Target, the catalytic subunit of molybdopterin synthase from Alphaproteobacteria: MGVRVQTDPFNAGAELKTFSSVQTNAGAVVTFTGIVRDLPDNPLAFMEIEHYPGMTEKALEKICDTAIERWKLADALVIHRYGKLTAGEDIMMVATASKHRKDAFEAAEFLMDYLKSRAPFWKKEHAKDGADWVAQRSEDEDALNRW

Starting design, a 69-residue minibinder: EKIPIDIMVAFQMDDGSWDAFFRDPDYGYKSAAHIDKDGNITIIAKYDRKLNIEFEIDEDGNLILYLIQ

This is the structural model for those sequences.
């Protein structure tokens, strides 16, 4: 199980290859990568992400440990950036490994739903006309109801 | 008046202090609180708002936060 919270960019393809190559008891790997998207109606100059050092890492580890226990995963990886990001940069990735594909898919969705709703990050969007902190969406919390 | 706070995640450290991440009950914004072992609370809010928070520990050892208005 790996959890990294970092300002530096990561190479999602290389991370996935490394993650997959070390699995000795898995038949399935699933990954998701989150990317800074540009909004056509309010183009983003950059996104600023802050975290709470210590607590953010612990929260991600707890979410990963829960996924590993519930789906009997062989392994899980979460990488999340903080700092200044521009459109097209990778924000984060998850990867899950399991014997069978159903567990890997479900665990990856669980990780994404909980990261989006419960992970200790603040996002500030800097557009041409100003900046504001991103509020928690009700849809993000509602997504947890299936778990 | 006391308004219960929705805690997103909380951890107690080895020294008995707490860190908590929560939703502001009046807004959808997120904030953090550190509660030291003596019960002193430090609030980390990224938006312009003064938060008056009290805490207690329930019978099961869980942190409970209240917004005081």
């Amino acid at each position: 199980m790996g959890v990294r919270v970092q300002t530096d960019p990561f190479n999602a393809g290389a991370e996935l290859k490394t993650f997959s190559s070390v699995q000795t008891n898995a038949g399935a790997v699933v990954t998701f990568t989150g990317i800074v998207r540009d909004l056509p109606d309010n183009p983003l100059a950059f996104m600023e992400i802050e975290h709470y050092p210590g607590m953010t890492e612990k929260a991600l580890e707890k979410i990963c440990d829960t996924a590993i226990e519930r789906w009997k995963l062989a392994d899980a990886l979460v990488i999340h950036r903080y700092g200044k990001l521009t459109a097209g940069e990778d924000i984060m990735m998850v990867a899950t490994a399991s014997k069978h594909r159903k567990d890997a898919f479900e665990a990856a969705e669980f990780l994404m739903d909980y990261l989006k709703s419960r992970a200790p990050f603040w996002k500030k969007e800097h557009a041409k006309d100003g900046a504001d902190w991103v509020a928690q969406r009700s849809e993000d919390e509602d997504a947890l109801n299936r778990w | 008046e006391k308004i219960p706070i929705d805690i997103m995640v909380a951890f107690q450290m080895d020294d008995g202090s707490w860190d908590a991440f929560f939703r502001d009950p009046d807004y959808g914004y997120k904030s953090a609180a550190h509660i030291d072992k003596d019960g002193n609370i430090t609030i980390i809010a990224k938006y312009d708002r003064k938060l008056n928070i009290e805490f207690e520990i329930d019978e099961d050892g869980n942190l409970i936060l209240y917004l005081i208005q």

The site includes the target's helical residues Met55, Lys58, Ala59 and Arg118, strand residues Glu50, Trp122 and Trp133, and loop residues Tyr52, Pro120 and Gln136. The binder faces it mainly with its second, third and fourth strands. Every structure and outcome here is computed, with no affinity measured. Each round makes substitutions in the best design so far and is compared with it.

Problem: In round 1, what do the strand substitutions F11I, D19V and I44V do to the starting design?

Solution: They bring a predicted loss. Binder Phe11 lies against the target's Met55, Lys58 and Ala59, whereas isoleucine misses Met55. Val19 cannot make Asp19's hydrogen bond to target Tyr52, and Val44 only brushes that ring. Any of these could contribute, and the starting design stays.

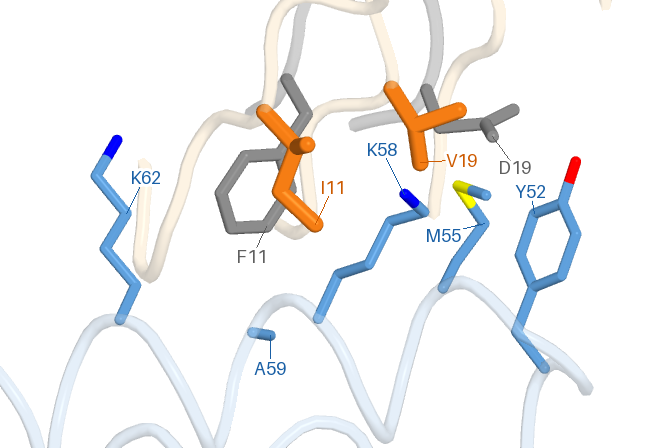
F11I and D19V near target Tyr52, Met55, Lys58 and Ala59, with old side chains gray, new ones orange and target residues blue. These views use one predicted model apiece and draw its polar contacts as dashes; the text follows the consensus of the predictions, so the two can differ.

Problem: Round 2 tries Y27T, in a binder loop. How does it fare?

Solution: This is a predicted gain, and Y27T is carried forward. Tyr27 has no lasting target contact, and threonine merely grazes target Ala135, which explains little. The benefit may be indirect: binder Phe21 now reaches target Phe121, and binder Tyr29 hydrogen-bonds to target Asp132.

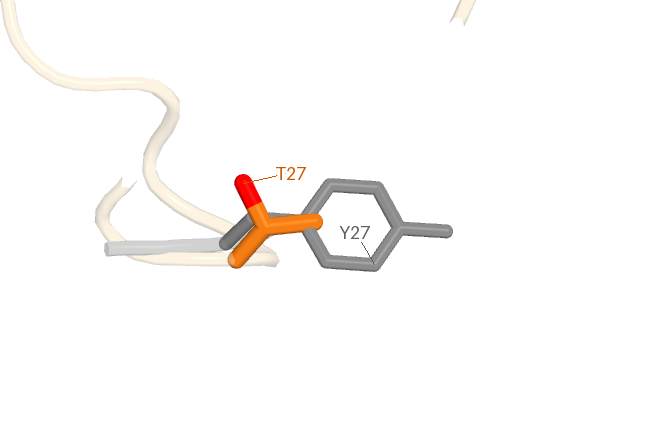
Y27T, with no target residue near enough to draw.

Problem: What follows from F21M, on the third strand, in round 3?

Solution: A predicted loss follows. Binder Phe21 rests against the target's Met55, Pro120, Phe121 and Trp122, and methionine keeps all but Phe121. A flexible chain probably fills this hydrophobic patch less well than a flat ring.

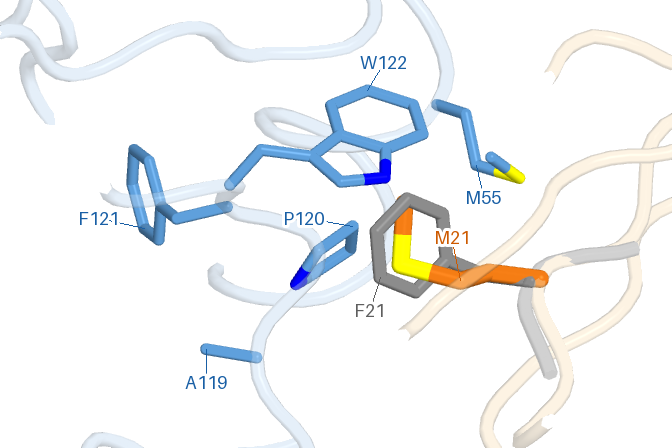
F21M beside target Met55, Pro120, Phe121 and Trp122.

Problem: Round 4 pairs F21R with the loop substitution K46S. What is the result?

Solution: The predicted loss is large, and the binder cannot be placed reliably. Arginine would bring charge into Phe21's hydrophobic patch. Serine is likely too short to replace binder Lys46, which lies along the target's Trp122 and Trp133 and forms a salt bridge with Glu50.

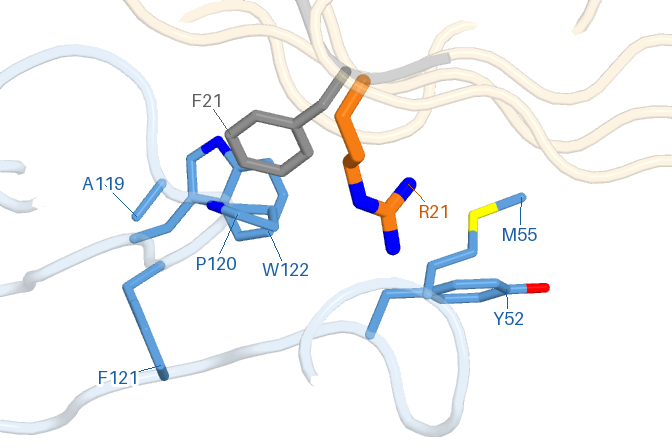
F21R with target Tyr52, Met55, Pro120 and Trp122.

Problem: How do F11N, S31T and I44L, all on strands, perform in round 5?

Solution: Together they give a large predicted loss. Binder Phe11 now spans the target's Met55, Lys58, Ala59 and Lys62, but small, polar asparagine only skims Met55 and Lys58. Thr31, like serine, hardly meets target Trp122, while Leu44 keeps target Tyr52 and loses Trp122. Position 11 is the likeliest cause, though it is not isolated.

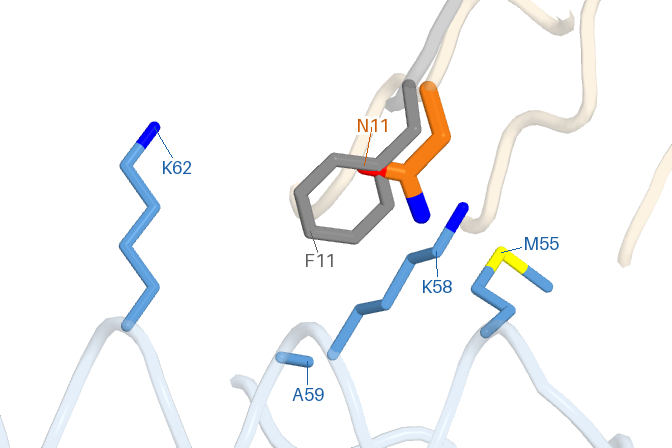
F11N facing target Met55, Lys58, Ala59 and Lys62.

Problem: Round 6 makes the loop substitution I7L. Where does that leave the design?

Solution: The prediction is essentially unchanged, and Ile7 stays. A backbone hydrogen bond from binder position 7 to target Arg118 gives way to a glancing contact. Binder Val9 picks up target Met55 while Phe11 loses target Lys62, so the shifts may cancel.

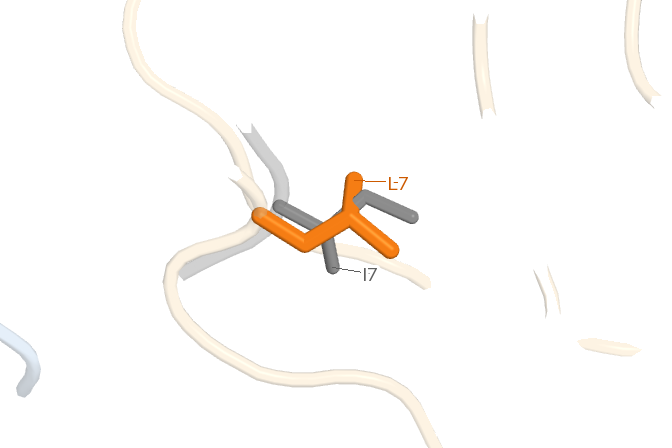
I7L, with no target residue within drawing range.

Problem: What happens in round 7, with F11A and the loop substitution Y47L?

Solution: A large loss is predicted. Alanine's methyl group holds none of Phe11's contacts with the target helix, and Leu47 gives up tyrosine's faint touch on target Trp133. The missing ring at position 11 probably matters more.

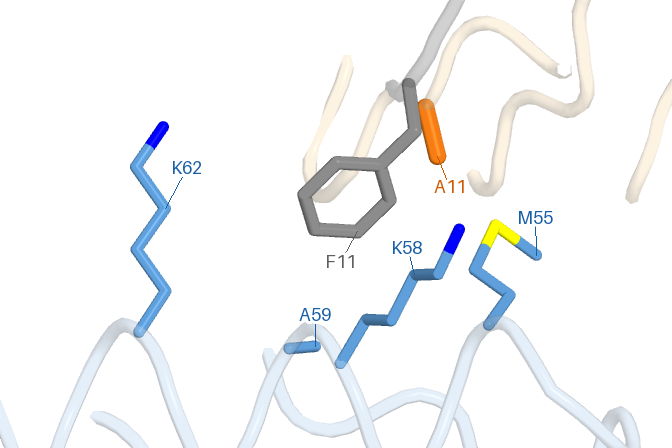
F11A opposite target Met55, Lys58, Ala59 and Lys62.

Problem: Round 8 combines D19W, F21L and K46L. How does this set compare?

Solution: It comes out as a predicted loss. Binder Trp19 meets the target's Gly54 and Met55 but abandons Tyr52. Leu21 trades the target's Phe121 and Trp122 for Arg118. Leu46 keeps both target tryptophans but loses the Glu50 salt bridge and the backbone hydrogen bond to Trp133. The blame cannot be divided among them.

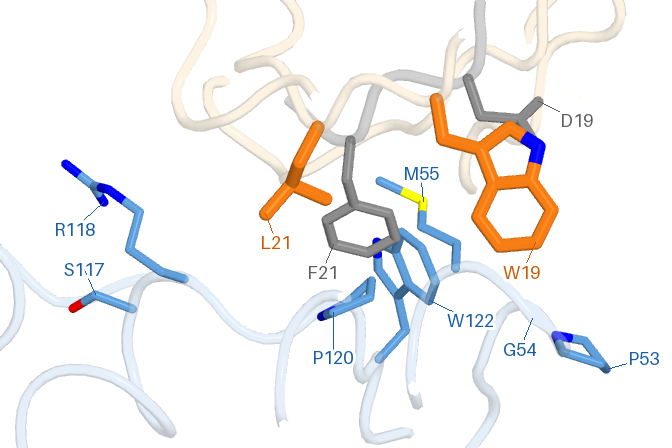
F21L and D19W near target Gly54, Met55, Arg118, Pro120 and Trp122.

Problem: What is the effect of D6S, R23E and K30E in round 9?

Solution: The effect is a large predicted loss. Binder Ser6 drops Asp6's salt bridge to target Arg118, and Glu23 drops Arg23's to target Glu141. Glu30 retains a backbone hydrogen bond to target Trp122 but loses Lys30's hydrogen bond and packing with target Gln136. Some like-charge pairings disappear too, apparently without compensating.

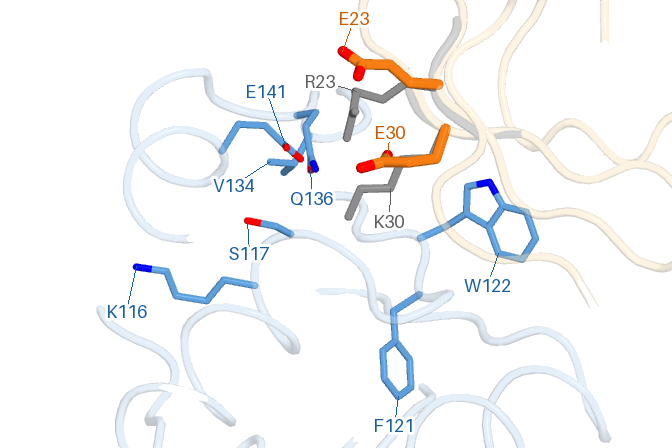
K30E and R23E with target Lys116, Trp122, Gln136 and Glu141.

Problem: Round 10 tests Y47M alone. What does it do?

Solution: There is no appreciable predicted change, so Tyr47 remains. Either side chain at this binder loop position only grazes target Trp133, suggesting that little depends on it here.

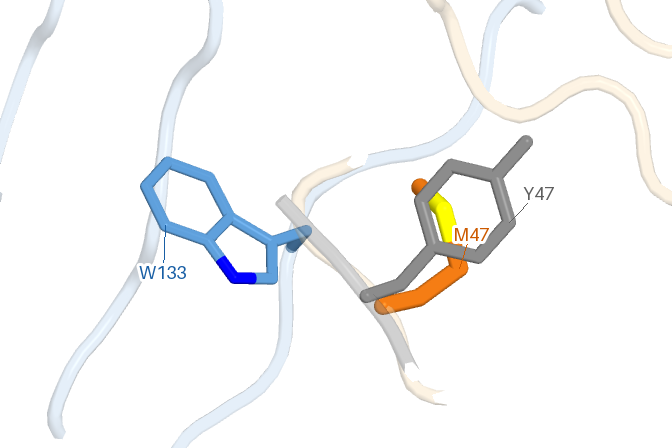
Y47M next to target Trp133.

Problem: In round 11, how does the design respond to F11N, F21M and K46I?

Solution: It suffers a large predicted loss, with no trustworthy pose from which to read new contacts. The binder gives up both phenylalanine rings and its salt bridge partner for target Glu50, plausibly weakening several footholds at once.

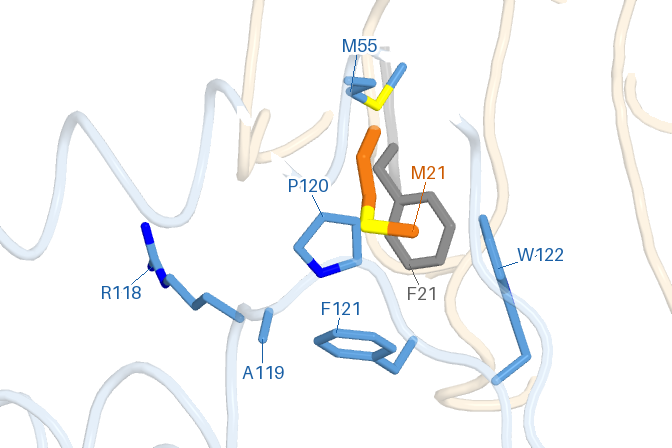
F21M with target Met55, Arg118, Pro120 and Trp122.

Problem: And D6E, F11A and D19L, in round 12?

Solution: These produce a large predicted loss and leave the binder's placement uncertain. Glu6 preserves the negative charge, but Ala11 lacks the ring that covers the target helix, and leucine's side chain cannot hydrogen-bond to target Tyr52. Those two are the more plausible causes.

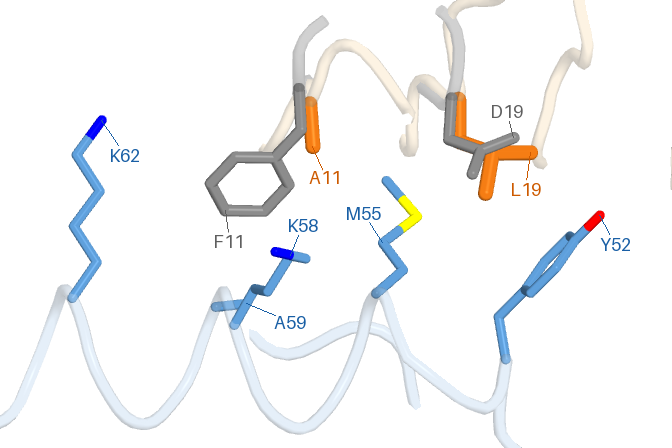
F11A and D19L with target Tyr52, Met55, Lys58 and Ala59.

Problem: Round 13 makes the single substitution F11H. What comes of it?

Solution: The outcome is a large predicted loss. Binder His11 holds on to target Lys58 but loses Met55, Ala59 and Lys62. Histidine is aromatic, yet smaller and more polar than phenylalanine. This lone substitution suggests that the helix needs a broad nonpolar surface, consistent with the rounds containing isoleucine, asparagine and alanine here.

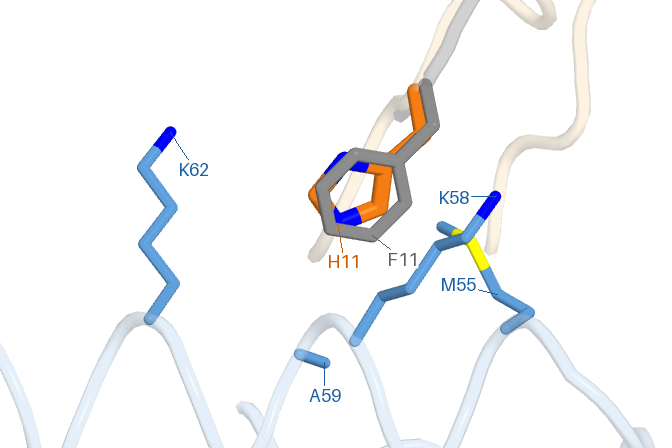
F11H against target Met55, Lys58, Ala59 and Lys62.

Problem: Round 14 brings K30R on the fourth strand, with F55Y and I57V on the sixth. How do they fare?

Solution: They yield a predicted gain, and all three are kept. Binder Arg30 preserves lysine's hydrogen bonds to the target's Trp122 and Gln136 and adds others to the backbone of Lys116, Ala119 and Phe121. Arginine's branched tip can donate to several carbonyl oxygens at once. Binder positions 55 and 57 have no lasting target contact before or after, so K30R is the probable, though unproven, source.

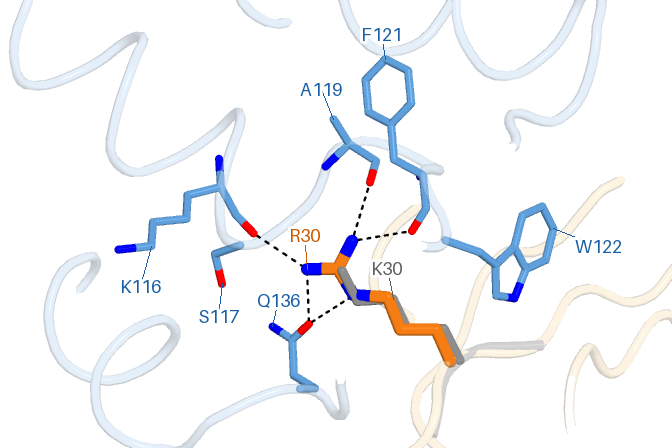
K30R among target Lys116, Ala119, Phe121, Trp122 and Gln136.

Problem: What do the strand substitutions A10E, A20S and R30W do in round 15?

Solution: They cause a large predicted loss, and no dependable pose emerges. Bulky tryptophan is unlikely to reproduce binder Arg30's hydrogen bonds to the target backbone. The other two substitutions put polar groups where alanines lightly touch target Met55, which may also hurt.

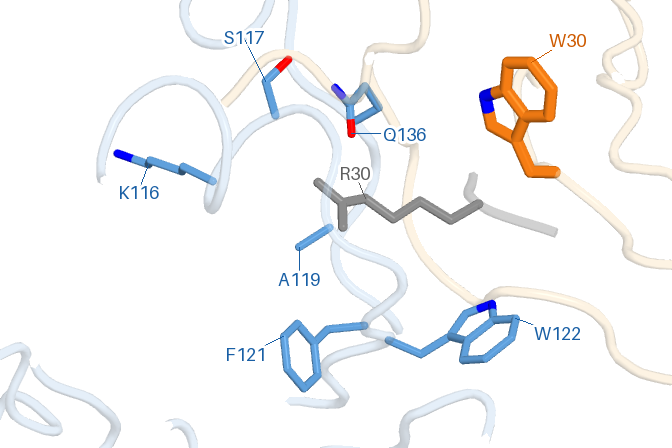
R30W laid onto the earlier design's pose, near target Lys116, Ala119, Phe121 and Gln136.

Problem: Round 16 tries F21V by itself. What is the outcome?

Solution: The predicted loss is large. Binder Val21 still meets the target's Met55 and Pro120 but falls short of Trp122. Methionine, which reaches Trp122, costs less in round 3, so reach appears to matter as well as hydrophobicity.

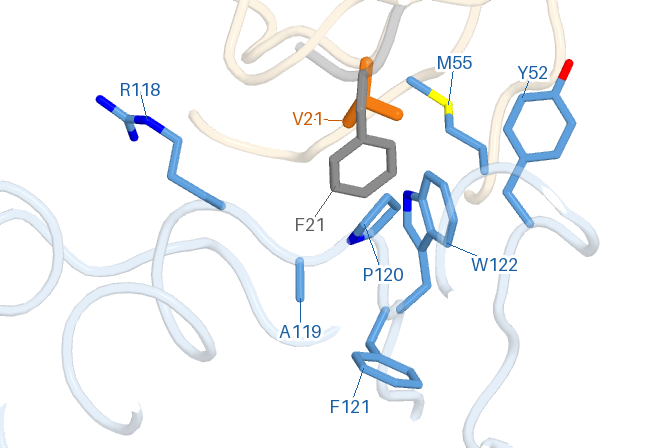
F21V near target Met55, Pro120 and Trp122.

Problem: Round 17 joins V9M, on the second strand, with K46F. How does the pair perform?

Solution: The result is a predicted gain, and both are adopted. Binder Val9 touches the target's Ala59 and Pro120, while the longer methionine keeps Ala59 and exchanges Pro120 for Met55 and Ile63. Phe46 gives up the Glu50 salt bridge but still lies against the target's Glu50, Trp122 and Trp133, retaining the backbone hydrogen bond to Trp133 that Leu46 loses. A ring may suit those tryptophans, but neither substitution is tested alone.

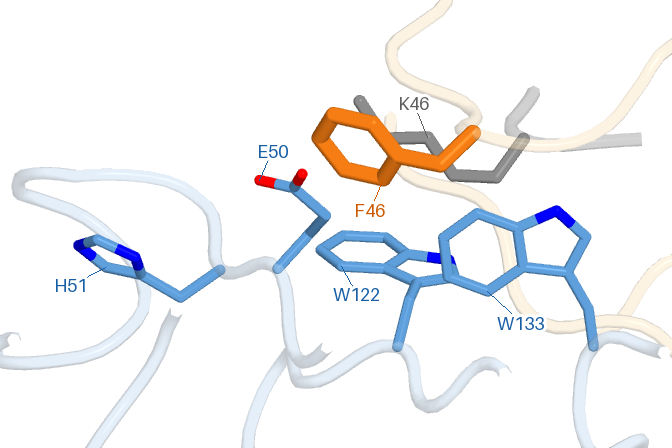
K46F beside target Glu50, His51, Trp122 and Trp133.

Problem: In round 18, what comes of D19F and F21Q on the third strand?

Solution: A large predicted loss results. Binder Phe19 contacts the target's Tyr52, Met55 and Pro120 but forfeits the Tyr52 hydrogen bond. Gln21 hydrogen-bonds to the backbone of target Arg118 and keeps Pro120, yet loses Met55, Ala119 and Trp122. A ring at 19 apparently cannot stand in for one at 21.

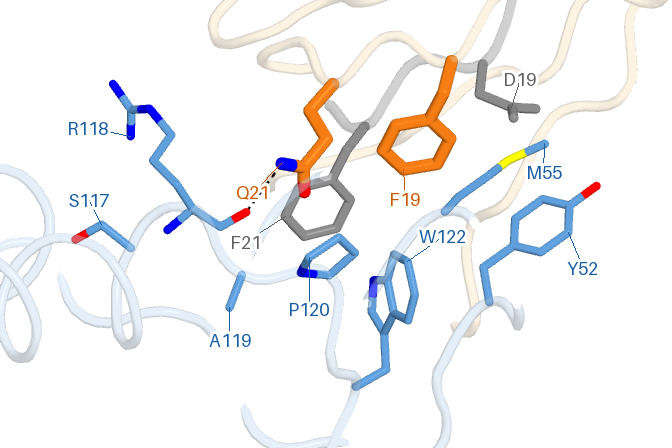
F21Q and D19F with target Tyr52, Met55, Arg118, Pro120 and Trp122.

The best design overall comes from round 17 and carries V9M, Y27T, K30R, K46F, F55Y and I57V. Its interface is modelled with confidence and represents a large predicted gain over the start.

Final design: EKIPIDIMMAFQMDDGSWDAFFRDPDTGYRSAAHIDKDGNITIIAFYDRKLNIEYEVDEDGNLILYLIQ

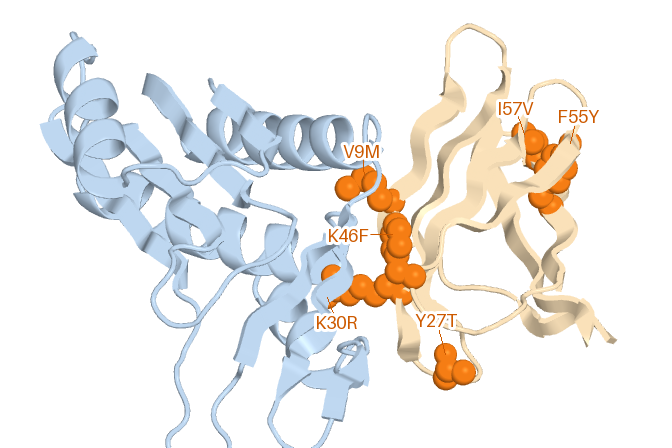
The final complex, with the target pale blue, the binder pale orange and side chains that differ from the start as orange spheres.

Against this target, the predictions favor phenylalanine at binder position 11, covering the helix from Met55 to Lys62, and at position 21, bridging the target's Met55, Pro120 and Trp122. Smaller or more polar side chains at either position are best avoided.

With less certainty, since the evidence comes from combined substitutions, they favor arginine at binder position 30 for hydrogen bonds to the target's backbone and Gln136, and aspartate at 19 for target Tyr52. The same caution applies to methionine at 9, reaching target Ile63, and phenylalanine at 46, against the target's tryptophans. Threonine is preferred to tyrosine at 27 for unclear reasons, while 7 and 47 tolerate the hydrophobic swaps I7L and Y47M. Designs that put glutamate or tryptophan at 30, or a hydrophobic residue at 19, all show predicted losses.